Target, a mannose-6-phosphate isomerase-like protein of the cupin superfamily from Actinomycetota: MDGVIAAPEVFRVLFENDRVRVVEVHIEAGQRVAEHTHRRPSVVVVEQPARLRYHADVHFAGDVEPVAMAGDHSVGDSPGEAVAGLLWSDPVGPHVVENVDDHAFHAVRIELKDVPGETARRHEAEV

Starting minibinder, 76 residues: RRPLSEETLRELAELGEALREFLTRMARRNGYTLRATRRVTEETAELIFTWSRGDRRRELIIEFDGDEPAVRFRIR

Computed backbone of the complex, before any changes:
Amino acid sequence: MDGVIAAPEVFRVLFENDRVRVVEVHIEAGQRVAEHTHRRPSVVVVEQPARLRYHADVHFAGDVEPVAMAGDHSVGDSPGEAVAGLLWSDPVGPHVVENVDDHAFHAVRIELKDVPGETARRHEAEV
Amino acid sequence: RRPLSEETLRELAELGEALREFLTRMARRNGYTLRATRRVTEETAELIFTWSRGDRRRELIIEFDGDEPAVRFRIR
């Protein structure tokens, strides 16, 4: 289930047209986000990083490969990077996420529409 | 490559405005300097957000062109 449908209190659409959807993500400290997917490749811009615990169901229906994500991850925190918080996200299968930090996680996902998986510019971070 | 339409340029402007408030807040909260630049040619348009602090910088580049699929994202 798409995140905007599964957890509308967490995922809010800021802008949408035929090419992109911009979704604001706000996960309160201690909040557990209902099981959801992100079916489109995206750029994630993190305003406030947090430690997120992922509980991934890797059983994935459709044409998107599952991503193993179980465990705790600091999202948007890149030591030594002055502006950590700019990430590429491949599509993600069904998962539950919990903010296990003491402050909110706040980010924007910029989702690419109408793009076959590998042809969208999803990785130029290493240039 | 096909020339850009007025609709595509309008979409770029709308996307830029939608992101501007969020990115400005992010920059202020984190002590970053944010610059937004727009580059437009006959066939392509780019919206470039650059944020920096000290010697470190990152860019988000959003590129529209006249071909399908037109939107590309680059991170540097």
């Amino acid at each position: 289930m798409d995140g905007v449908i599964a957890a509308p209190e967490v995922f809010r659409v800021l802008f949408e047209n035929d090419r992109v959807r911009v979704v604001e993500v706000h996960i309160e400290a201690g909040q557990r986000v209902a099981e959801h997917t992100h079916r489109r490749p995206s750029v994630v811009v993190v305003e406030q990083p947090a430690r997120l615990r992922y509980h991934a169901d890797v059983h994935f229906a459709g044409d998107v490969e599952p991503v193993a994500m179980a465990g705790d991850h600091s999202v948007g925190d890149s030591p030594g990077e002055a502006v950590a918080g700019l990430l590429w996200s491949d599509p993600v299968g069904p998962h539950v996420v919990e903010n296990v930090d003491d402050h909110a996680f706040h980010a924007v996902r910029i989702e690419l529409k109408d793009v076959p998986g590998e042809t969208a510019r999803r990785h130029e971070a290493e240039v | 490559r096909r020339p850009l339409s007025e609709e595509t340029l309008r979409e770029l402007a709308e996307l830029g405005e939608a992101l501007r408030e969020f990115l400005t807040r992010m920059a202020r909260r984190n002590g970053y300097t944010l610059r937004a630049t727009r580059r437009v040619t006959e066939e392509t348009a780019e919206l470039i957000f650059t944020w920096s602090r000290g010697d470190r910088r990152r860019e988000l580049i959003i590129e529209f062109d006249g071909d399908e699929p037109a939107v590309r994202f680059r991170i540097r």

The site is largely a hydrophobic face of the target's strands, including F15, V20, V22, V43, V45, L86, I110 and L112, bordered by the charged R19 and E47. The binder covers it with its first helix and a sheet. Each mutant is compared with the parent, the best design so far. All structures and effects on binding come from structure prediction, and none is measured.

E59->V is flagged as a possible no-op for affinity. On the binder's third strand, glutamate and valine alike only graze the target's L86, so there is little to gain or lose.

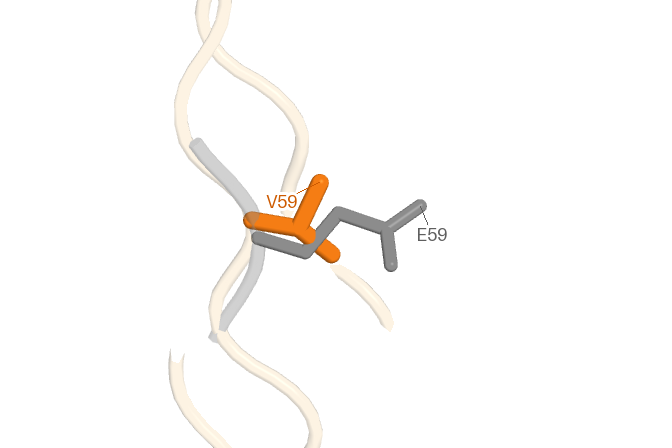
E59->V, with the old side chain gray and the new one orange; target residues, blue in these close-ups, are too distant to be drawn here. Each close-up shows one of several predicted models, with close polar atoms joined by dashes; the description keeps to bonds found in a majority of the models.

With Y32->V, predicted engagement of the target is about unchanged. The loop tyrosine lies against the target's A82 and V83 and hydrogen-bonds to the A82 backbone. Valine keeps only the V83 contact, while binder W51 picks up the target's V45. The tyrosine's hydrogen bond appears dispensable.

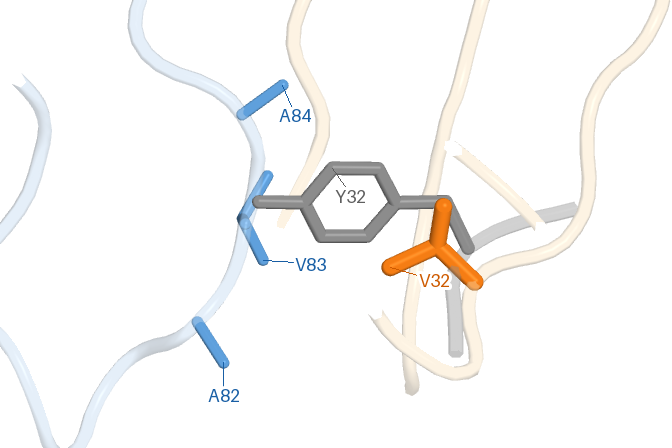
Y32->V beside the target's A82, V83 and A84.

The L19->K mutant is classed as strongly affinity-reducing in the prediction. The leucine projects from the first helix onto the target's V22 and I110, and with lysine there the complex cannot be placed reliably. Burying a charge in this greasy patch is the likely problem.

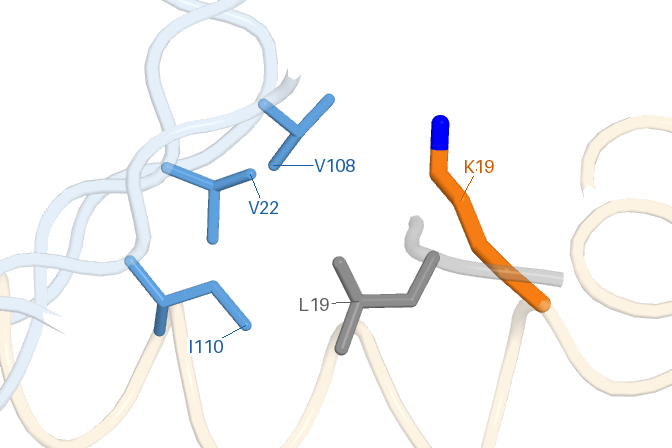
L19->K laid onto the parent's pose, with the target's V22, V108 and I110.

R72->A probably leaves affinity where it is. This arginine on the fourth strand rests against the target's R121, positive beside positive, and alanine hardly reaches it. Lost packing may cancel the relief from repulsion, or neither may matter much.

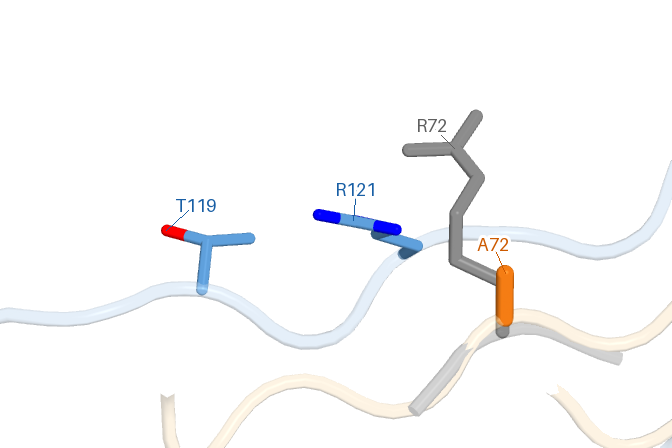
R72->A near the target's T119 and R121.

F73->A strengthens modelled engagement and becomes the parent. The phenylalanine, also on the fourth strand, contacts the target's V20, V43, I110 and L112, whereas alanine keeps only L112. But binder V71 now reaches L112 too, and binder I75 reaches the target's L87, suggesting that the ring was keeping the strand from settling. Binder R72 also leaves the target's R121, though removing that repulsion did not help in the previous mutant.

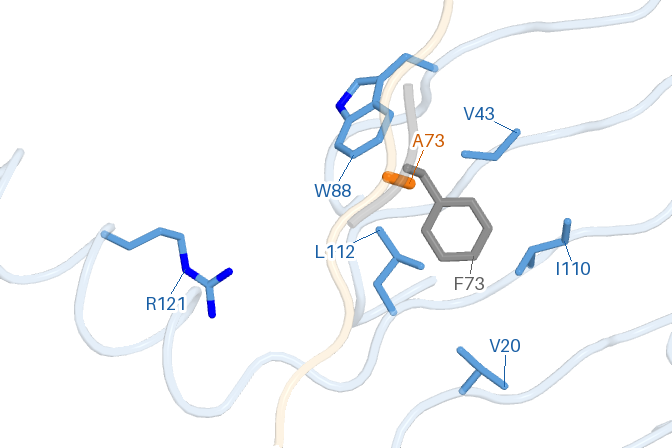
F73->A among the target's V20, V43, W88, I110, L112 and R121.

R25->M is predicted to be affinity-neutral. The helix arginine forms a salt bridge with the target's E47, and methionine instead lies against E47 and H106. Nonpolar contact seems an adequate substitute at this edge.

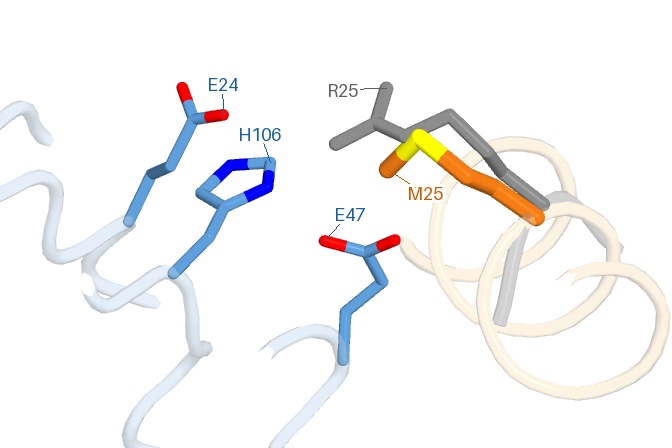
R25->M with the target's E24, E47 and H106.

E11->Q registers as a possible affinity gain and is carried forward. Early in the helix, a salt bridge to the target's R19 becomes a neutral hydrogen bond, and binder F64 gains contact with the target's V20. Giving up a charge pair is no obvious advantage, so the benefit may lie in the adjusted packing.

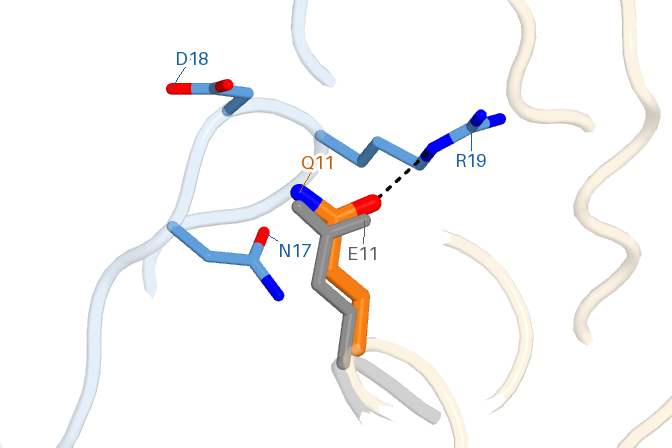
E11->Q beside the target's N17, D18 and R19.

With L19->N + R29->M + L60->K, predicted engagement falls sharply, and no dependable pose emerges. In the parent, L19 meets the target's V22 and I110, R29 touches E47 and hydrogen-bonds to Q48, and L60 on the third strand covers V43. The mutant puts polar groups on hydrophobic surface and removes a hydrogen-bond donor, but it cannot separate these effects.

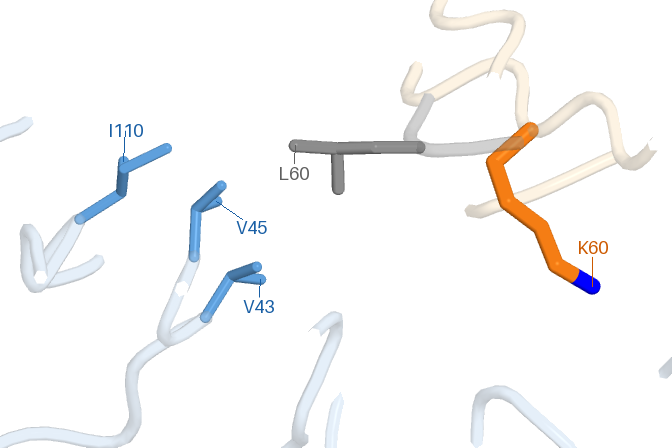
L60->K laid onto the parent's pose, with the target's V43, V45 and I110.

E14->D + L60->F + F64->G is computed to be strongly affinity-reducing, again without a trustworthy pose. Aspartate shortens a helix side chain that leans on the target's F15, phenylalanine adds bulk over its V43, and glycine removes the ring lying on its R19 and V20. Glycine may also loosen the third strand. Any of these could be responsible.

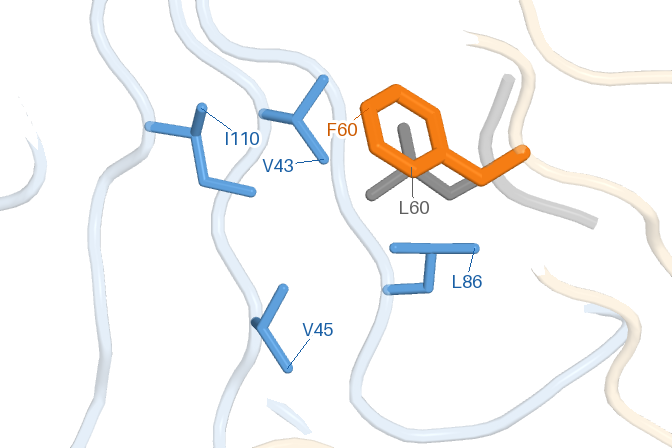
L60->F with the target's V43, V45, L86 and I110.

V71->F carries a flag for possible affinity loss. Valine on the fourth strand touches the target's R19 and L112, and the ring trades L112 for V20. Binder F64 loses V20, and the backbones of binder D65 and A70 lose their hydrogen bonds to the target's R19. The larger side chain seems to pry its neighbours away.

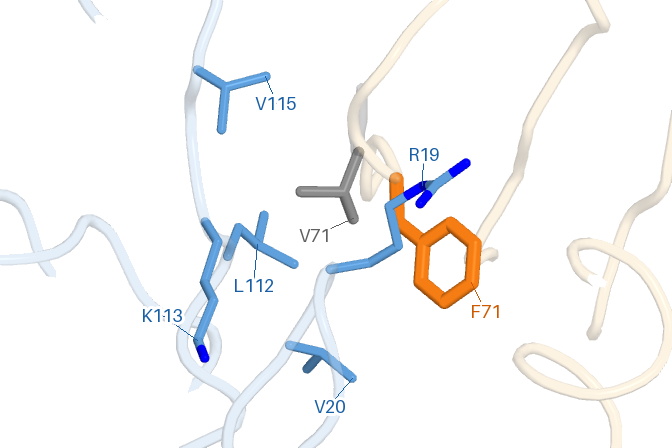
V71->F among the target's R19, V20, L112, K113 and V115.

Modelled engagement holds steady with W51->F. Either ring on the second strand sits against the target's A84 and L86, so the smaller aromatic appears sufficient.

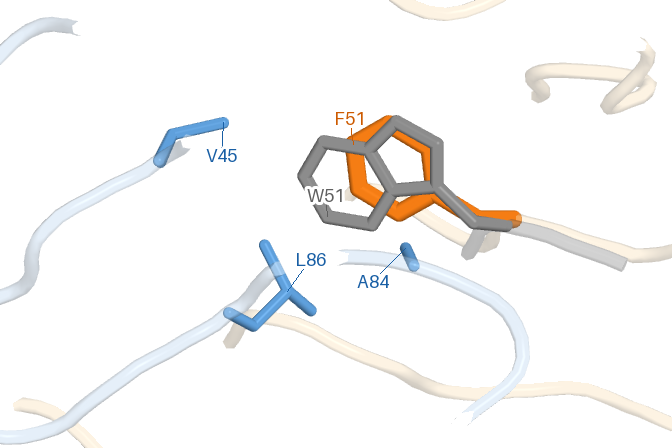
W51->F with the target's V45, A84 and L86.

L15->F + N30->R + D67->Y comes out affinity-neutral by prediction. The new helix phenylalanine keeps the leucine's contacts with the target's F15 and V20 and extends to V22 and I110, while binder I62 loses I110. Arginine exchanges the asparagine's hydrogen bond to the target's E47 backbone for bonds to the backbones of V46, G76 and A84. Loop residue D67 only brushes the target's R19, and tyrosine finds no lasting partner. Gains and losses could be masking each other.

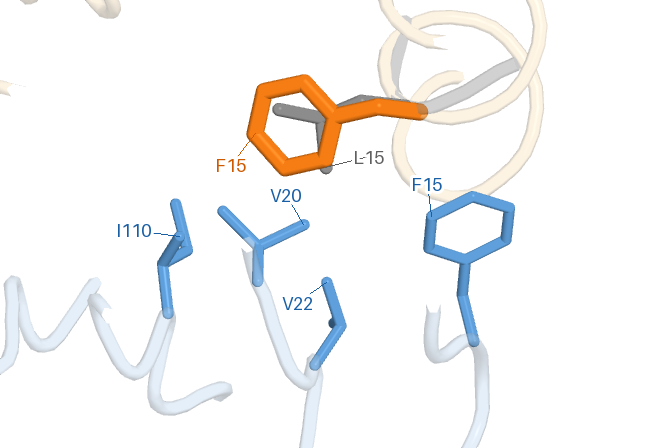
Binder edit L15->F against the target's F15, V20, V22 and I110.

L19->N alone is flagged for a large possible loss of affinity. Asparagine scarcely reaches the target's V22, V108 and I110, and binder F64 loses the target's V20. This edit could by itself account for the poor showing of the earlier triple mutant containing it. Since lysine and a neutral amide both fare badly, the position seems to need hydrophobic packing, beyond simply avoiding charge.

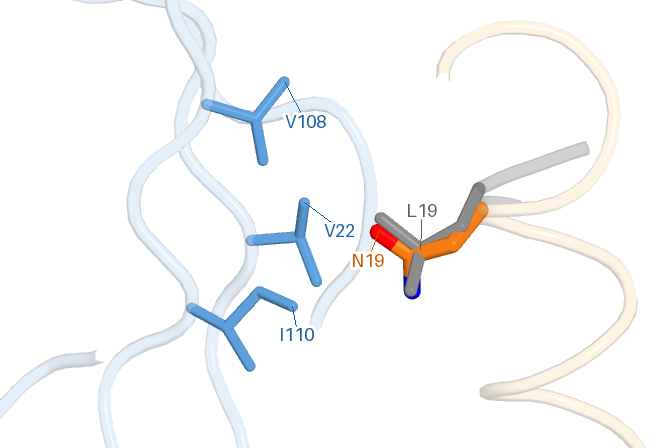
L19->N with the target's V22, V108 and I110.

With Q11->E + F49->Y + A70->S, predicted engagement rises, and this mutant becomes the parent. Glutamate restores the salt bridge to the target's R19. Position 49 has no persistent target contact with either ring, and serine 70 keeps the backbone hydrogen bond to R19 that alanine made. The contacts do not explain the gain well, particularly as the opposite edit at 11 was favoured earlier, and no single edit can take the credit.

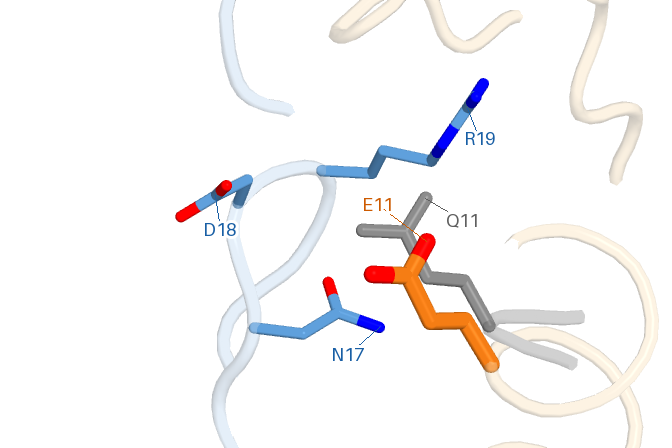
Q11->E beside the target's N17, D18 and R19.

I62->L is classed as strongly affinity-reducing in the model. Isoleucine on the third strand meets the target's I110, but leucine makes no sustained contact. Binder F64 also loses the target's V20, and new contacts from binder M26 to V46 and binder V71 to V20 do not compensate. Shape probably matters here, since the two side chains are equal in size and isoleucine's β-branch also suits a strand.

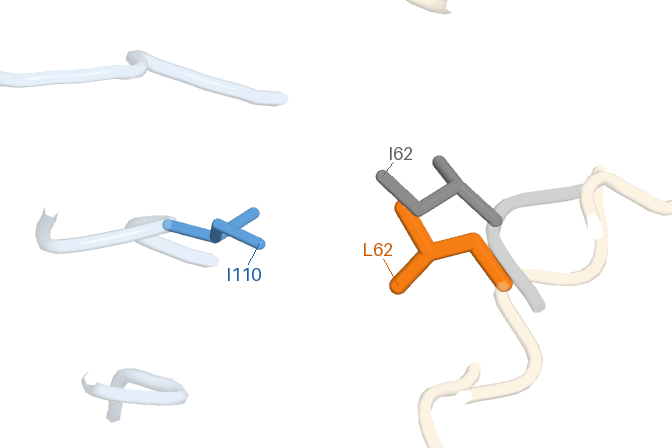
I62->L next to the target's I110.

V71->A is expected to make little difference to affinity. Alanine keeps the target's R19 and loses L112, but gains a backbone-to-backbone hydrogen bond with K113. Binder R58 also forms a salt bridge with the target's E81, and binder E68 reaches V115. Taken with the phenylalanine result, this suggests that the position tolerates shrinking better than growing.

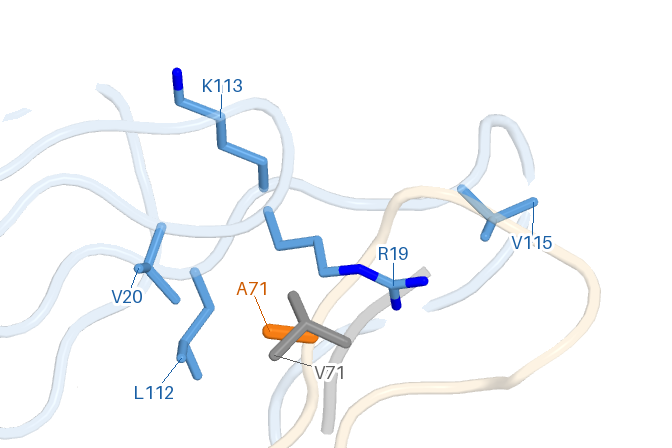
V71->A among the target's R19, V20, L112, K113 and V115.

With P69->V, predicted engagement drops steeply. The loop proline nestles against the target's D18 and D114, whereas valine touches R19. The helix is affected too: binder E11 leaves the target's R19 for N17, binder A18 loses F15, and binder L19 loses V22, though binder W51 gains V45. Proline's rigidity may hold the loop in a shape that lets the whole binder seat.

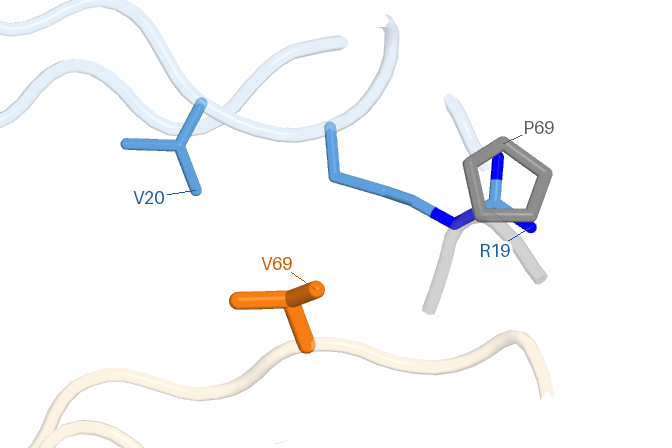
P69->V, with the parent laid onto the mutant's pose, near the target's R19 and V20.

The best design overall comes from the Q11->E + F49->Y + A70->S mutant. With position 11 back at glutamate, it differs from the start by F49->Y + A70->S + F73->A. It is predicted to bind far better than the start, with a confidently modelled interface.

Its sequence: RRPLSEETLRELAELGEALREFLTRMARRNGYTLRATRRVTEETAELIYTWSRGDRRRELIIEFDGDEPSVRARIR

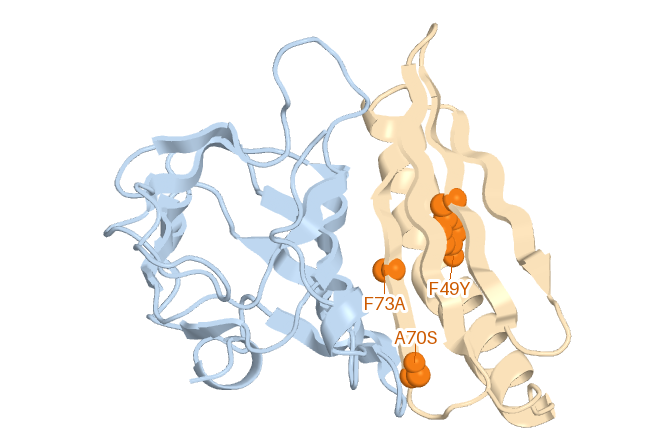
The final complex, with the target pale blue, the binder pale orange and side chains that differ from the start as orange spheres.

The predictions favour a binder that covers this target's hydrophobic face with well-fitted nonpolar side chains. The clearest preferences are leucine at binder position 19, against the target's V22 and I110, isoleucine at 62, against I110, and proline at 69, beside D18 and D114. Binder L15, F22, M26, L60, F64 and I75 complete that cover, though none was edited alone. Near the target's L112, small side chains are preferred: alanine at 73, and valine or alanine at 71. Either aromatic tried at 51 serves against the target's L86.

At the rim, the favoured design holds the target's R19 with binder T8, E11, E68 and the backbones of 65 and 70, and meets its E47 with binder R25, R29 and N30. The charges at binder positions 11 and 25 appear negotiable, and 32, 59 and 72 tolerate the substitutions tried. The models argue against polar or charged residues at 19, aromatic bulk at 71 or 73, leucine at 62, and replacing the proline at 69 with valine.